Engineer: The target is a thiamine-binding protein domain-containing protein from Sulfolobaceae, possibly just one domain of it. The site spans helices, a strand and loops, mixing charged residues with tyrosines.

Target sequence: MKVLVDIAVEPLGTSSTSISKYVKKVFEILDRRGIRYYPAPSMTTIELDDITQLGYLLKEINDELEKMGVKRVVTLLKIDDRRDKENSIDHKLEVIKK

Starting antibody Fv: VH: QVQLVQSGAEVKKPGASVKVSCKASGYTDDYQPTHWVRQAPGQGLEWMGRIELLPGITKYAPRLQDRVTMTRDTSTSTVYMELSSLRSEDTAVYYCARPILEDGRGDWVWGQGTTVTVSS VL: DVVMTQSPLSLPVTLGQPASISCKSSQSLDNAPGLTYLNWFQQRPGQSPRRLIYKVSKRASGVPDRFSGSGSGTDFTLKISRVEAEDVGVYYCMQSQYDPQTFGQGTRLEIK

Computed backbone of the complex, before any changes:
Amino acid sequence: MKVLVDIAVEPLGTSSTSISKYVKKVFEILDRRGIRYYPAPSMTTIELDDITQLGYLLKEINDELEKMGVKRVVTLLKIDDRRDKENSIDHKLEVIKK
Amino acid sequence: QVQLVQSGAEVKKPGASVKVSCKASGYTDDYQPTHWVRQAPGQGLEWMGRIELLPGITKYAPRLQDRVTMTRDTSTSTVYMELSSLRSEDTAVYYCARPILEDGRGDWVWGQGTTVTVSS
Amino acid sequence: DVVMTQSPLSLPVTLGQPASISCKSSQSLDNAPGLTYLNWFQQRPGQSPRRLIYKVSKRASGVPDRFSGSGSGTDFTLKISRVEAEDVGVYYCMQSQYDPQTFGQGTRLEIK
């Protein structure tokens, strides 16, 4: 079963008014890991095979942002680990269609 | 520079097992999954599964899940694919492949392939 | 499992002419805009495969612009605007959006 995580990665203390390059890096990391994701205006929903992947994912994100000059990152997470029924991006989107 | 180097060709009898290795060089960071794909002579590509080196999570194709095992050795950046209860239909070239970290342009690196021949 | 069906399976083409390969999935690969994980691979004779196209239409590094991909939902197309001798080989579509990841049967491109 999948674990759904809503994630917002917030770099702090950058001199740029644009954060789009950091967000693009996060998407590249998700792509390379083969993690399915769905971006929304303030957060991105991701599907994990196992919750233990989350720690390694967050470490890679922070390490890559540090290489880009980011010295402080605040990340918000909502972790939805449902074990009684299907929990997927497709299912969540299907429910909200009339 | 990232290279994937696979172990050499193998000849096996039906009912045996084979274990193919895939060693990455030029990496210090093994977060990306390694995929295994095989190709029988004159036929197409078949995805067998993937393994992440960290934390070692595996996913197998349902057709093979009873016979395939993927493992890793984090100290040598090596992944292994073992296929048991071999049949003549398992004769194929076996590839490992993984995404490239460098530029994000969507490339994959493929091993050179390992020929496994199953004959009586 | 998502079944990927290619047509044609054999594609003889005259040098310099266009070629087109169709790939259909047994279920929709719709996702967020720009995030459909439909790939095209090329395998030249005697070589390992290489990725040509990812996310439906994005060319991988070093892939000539005569290769283009398009499509949505269940229907996808690889086009070669002008076939060259080096394009001989087998072309596979592959979806990496759902597990198990699955390839089409392949299309053998040959020069007539």

Analyst: Numbering runs sequentially along each chain, with binder residues marked VH or VL. Each mutant is compared with the parent, the best design so far. All structures and binding effects are computed and would need experiments to confirm them.

Engineer: After VL N31H, in CDR-L1, does binding go down?

Analyst: No, it is predicted to stay level. Asparagine hydrogen-bonds to target R36, whereas histidine bonds to target D90 and the Y37 backbone and rests against I89. VL Y98 stops packing on target D90, so gains and losses may cancel.

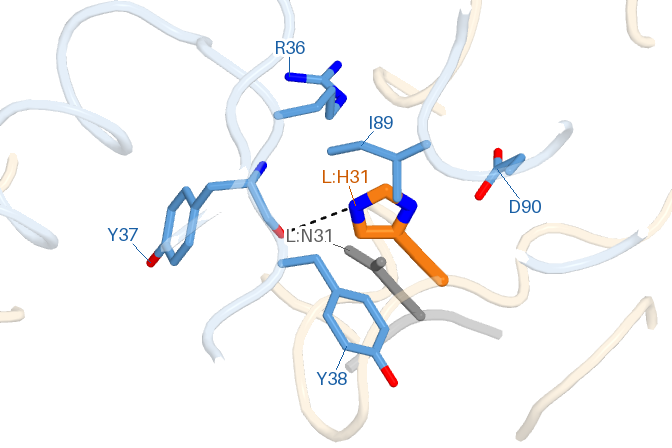
VL N31H near target R36, Y37, I89 and D90, with the old side chain gray, the new one orange and target residues blue. Only one of the repeated predictions is pictured each time, with dashes for its possible hydrogen bonds; some don't hold up in repeat predictions, and the text doesn't count them.

Engineer: Is VL Y37R, in the same loop, an improvement on the parent?

Analyst: Yes, a predicted improvement, and it becomes the parent. Tyrosine's hydrogen bond to target D31 becomes a salt bridge, and arginine also bonds to the backbone of target G34 and I35. Elsewhere, VH Y31 and L101 reach target D63 and E64, so the benefit need not be local.

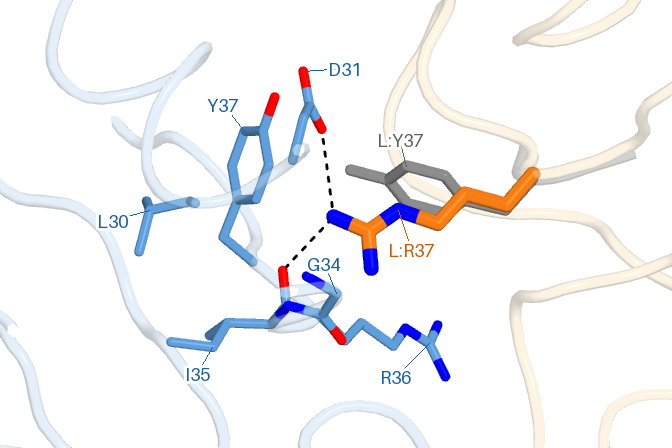
VL Y37R beside target D31, G34 and I35.

Engineer: What happens to binding with VH R50N in CDR-H2 and VH D103Q in CDR-H3?

Analyst: It is expected to stay put. VH R50's salt bridge to target D49 disappears, but so does the acid VH D103 holds near target E28. Neither replacement makes a lasting contact. Relieved repulsion may offset lost attraction, and neither change is kept.

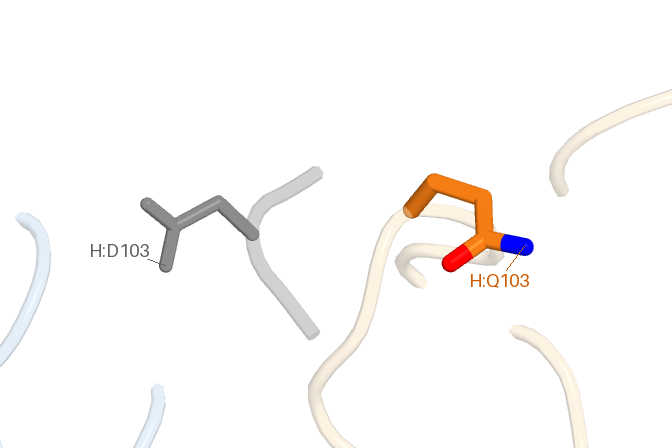
VH D103Q, with the old binder laid onto the new pose and no target residue close enough to draw.

Engineer: Would VL R37G be a step backward?

Analyst: No, the prediction is more like standing still. Glycine gives up the salt bridge and backbone bonds, which suggests they add little overall. The earlier gain may owe something to removing tyrosine, though the contacts don't explain why. Arginine stays.

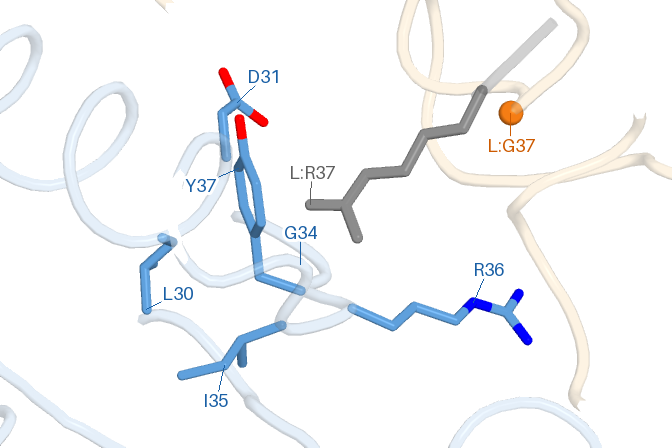
VL R37G beside target D31, G34 and I35.

Engineer: Does binding drop after VH D29E, in CDR-H1?

Analyst: No, computed binding holds level. Aspartate sits near the target acids E60 and E64. Glutamate avoids them but finds no steady partner, and the parent is unchanged.

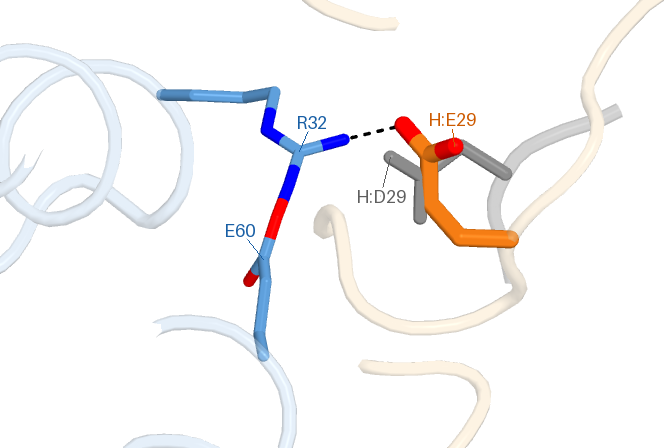
VH D29E with target R32 and E60.

Engineer: Does VH I57V, in CDR-H2, improve on the parent?

Analyst: No, they are predicted to be roughly equal. Both side chains lie against target D50, and valine also touches Q53. Isoleucine's extra carbon seems dispensable, but the change is not adopted here.

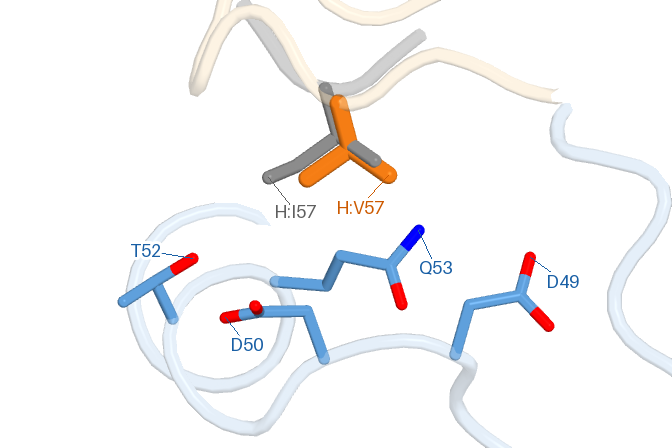
VH I57V near target D50 and Q53.

Engineer: What happens when VH D103E is paired with VL R37E?

Analyst: Predicted binding goes down. VH E103 no longer sits close to target E28, but VL E37 puts a negative charge beside target D31, where arginine forms a salt bridge. Since glycine is tolerated there, repulsion is a plausible cause, although the two changes aren't separated.

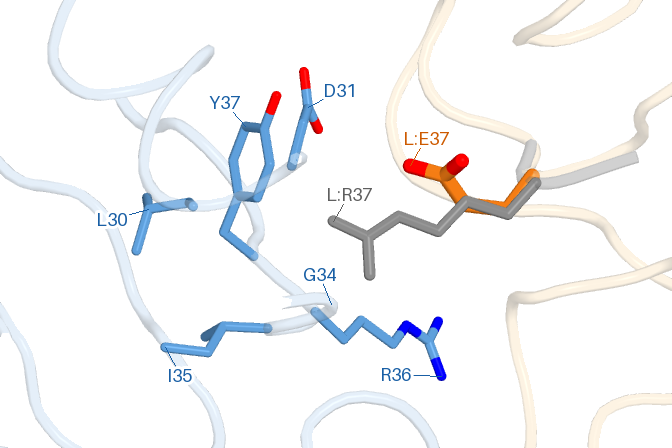
VL R37E beside target D31, G34 and I35.

Engineer: Would VH I57V together with VL N31F set the binder back?

Analyst: No, it is a predicted step forward, and both enter the parent. VL N31 only grazes target R36 and Y37, while phenylalanine packs against R36, Y38 and I89. Valine again touches target D50 and Q53. Because valine alone makes little difference, the ring probably supplies the gain by covering nonpolar surface.

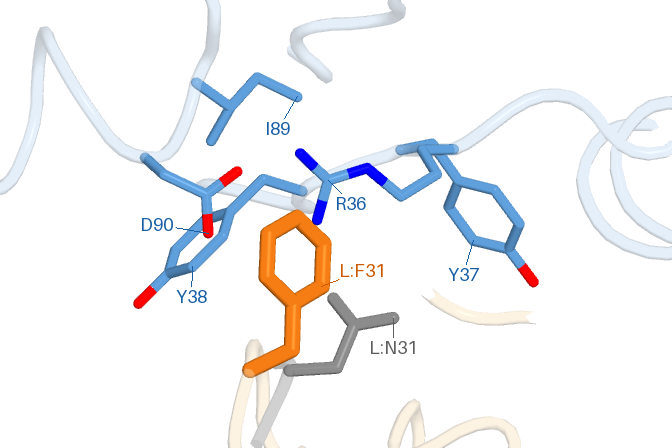
VL N31F among target R36, Y38 and I89.

Engineer: Does binding fall with VL F31L plus VL Y98E, in CDR-L3?

Analyst: Yes, it is predicted to fall. Leucine touches the same three target residues as phenylalanine. VL Y98 leans on target R36 and hydrogen-bonds to D90, whereas glutamate loses both contacts and sets acid beside acid. That looks costly, but losing the phenylalanine ring may also matter.

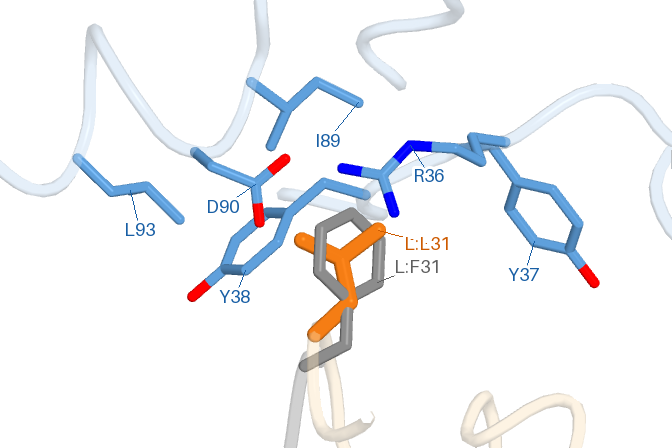
VL F31L among target R36, Y38 and I89.

Engineer: Is VH Q32L in CDR-H1 with VH L101F in CDR-H3 an improvement?

Analyst: No, modelled binding is about equal. Both positions still press against target R32. Phenylalanine adds contact with target E28, but VH L101's backbone hydrogen bond to R32 is lost, perhaps an even trade. Neither change is kept.

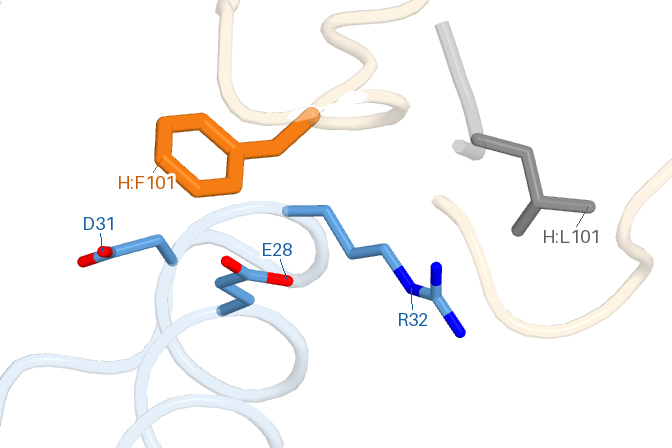
VH L101F near target E28, D31 and R32, with the old binder laid onto the new pose.

Engineer: What does VL K55N, in CDR-L2, do to binding?

Analyst: It is expected to go down. Lysine forms a salt bridge with target D31, while the shorter, neutral asparagine has no stable contact. A positive charge that reaches this acid appears valuable, so lysine stays.

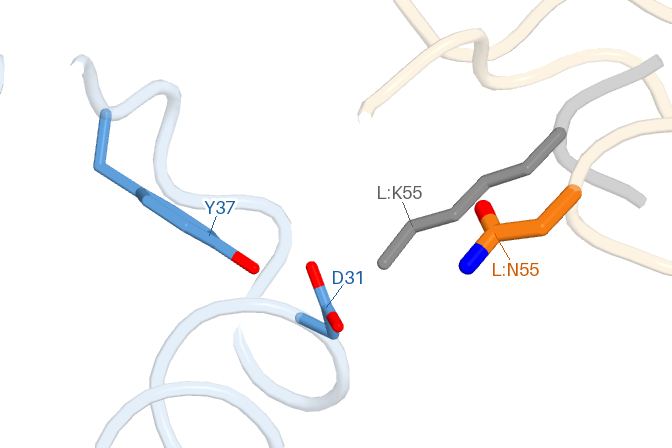
VL K55N near target D31 and Y37.

Engineer: Would VH V57R be a step backward?

Analyst: Yes, predicted binding worsens. Arginine keeps contact with target Q53, loses D50 and bridges to D49, but VH R50 loses its own bridge to that acid. VH Y31 also shifts from target R33 and Y56 toward K59 and D63. The new charge pair seems merely to replace another while disturbing the packing.

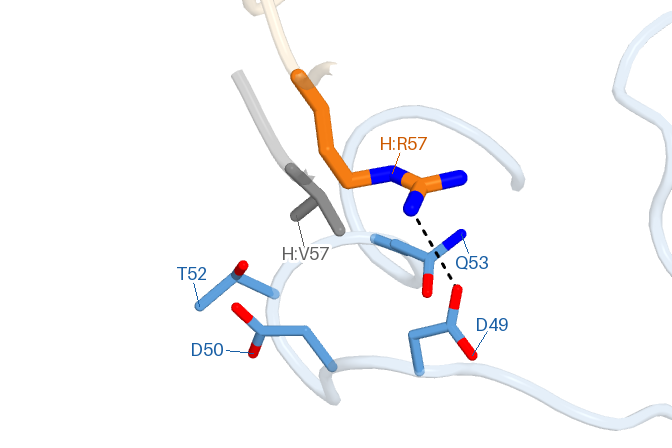
VH V57R near target D49, D50 and Q53.

Engineer: After VH G106L, in CDR-H3, does binding go down?

Analyst: No, it is predicted to go up, and this mutant becomes the parent. Glycine has no steady contact, whereas leucine lies against target R32, whose long side chain offers nonpolar surface. VH L101 also reaches target E28. The added packing apparently outweighs VL R37 losing its salt bridge to target D31.

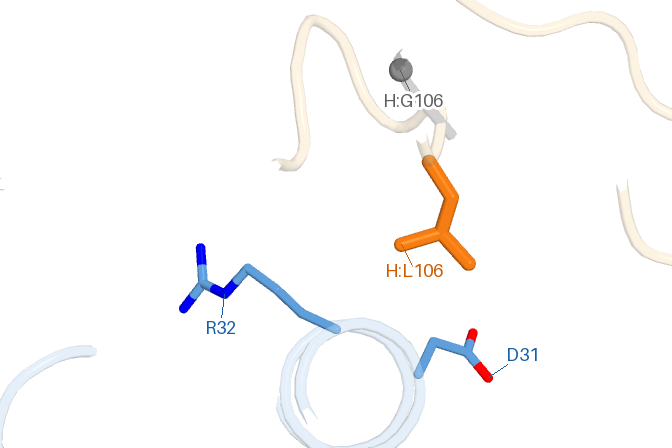
VH G106L beside target D31 and R32.

Engineer: Is VL K55R better than the parent?

Analyst: No, roughly equal in the prediction, so lysine remains. Either residue bridges to target D31. Given the asparagine result, charge and reach seem to matter more than exact shape.

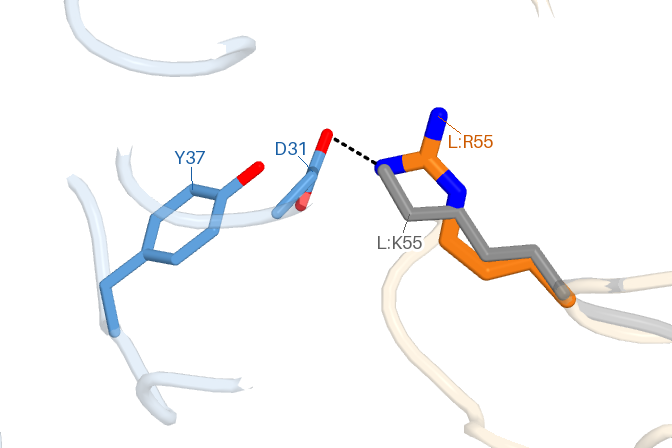
VL K55R near target D31 and Y37.

Engineer: What happens to binding with VH Y31M, in CDR-H1?

Analyst: It is computed to stay put. Methionine keeps tyrosine's packing against target Y56 and E60 but loses the R33 contact and the K59 hydrogen bond. VH D29 gains a salt bridge to target R32, which may compensate. Tyrosine stays.

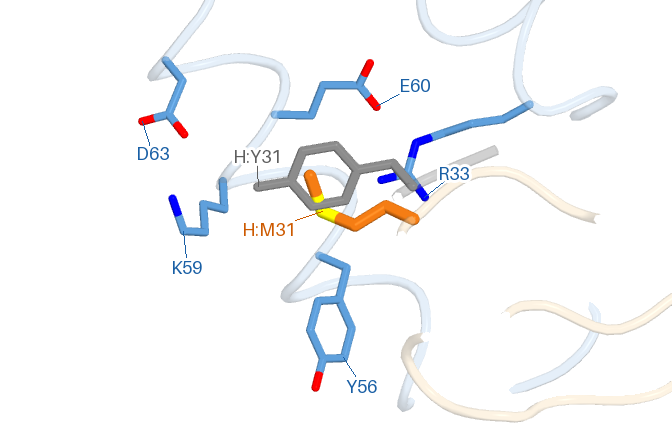
VH Y31M among target R33, Y56, K59 and E60.

Engineer: Which design comes out best overall?

Analyst: The one carrying VH I57V and G106L with VL N31F and Y37R. It is predicted to bind far better than the start, with a confidently modelled interface.

Its sequence: VH: QVQLVQSGAEVKKPGASVKVSCKASGYTDDYQPTHWVRQAPGQGLEWMGRIELLPGVTKYAPRLQDRVTMTRDTSTSTVYMELSSLRSEDTAVYYCARPILEDGRLDWVWGQGTTVTVSS VL: DVVMTQSPLSLPVTLGQPASISCKSSQSLDFAPGLTRLNWFQQRPGQSPRRLIYKVSKRASGVPDRFSGSGSGTDFTLKISRVEAEDVGVYYCMQSQYDPQTFGQGTRLEIK

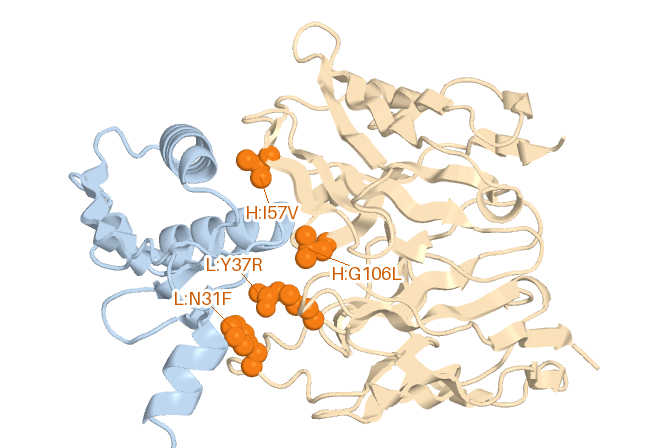
The whole final complex, with the target pale blue, the binder pale orange and side chains that differ from the start as orange spheres.

Engineer: So what does this target want from a binder?

Analyst: The predictions favor nonpolar packing at two patches: phenylalanine at VL 31 against target R36, Y38 and I89, and leucine at VH 106, joining VH P99 and L101 around target R32. They also favor lysine or arginine at VL 55, facing target D31.

VH Y31, L54 and P55 cover target Y56, and VL Y98 hydrogen-bonds to target D90, though their separate contributions are uncertain. VH 31 accepts methionine, VH 57 takes valine or isoleucine, and VL 37 does about as well with glycine as with arginine.

The predictions disfavor losing the charge at VL 55 or placing arginine at VH 57. Less certainly, since the evidence comes from paired changes, they argue against acids at VL 37 and VL 98, next to target D31 and D90.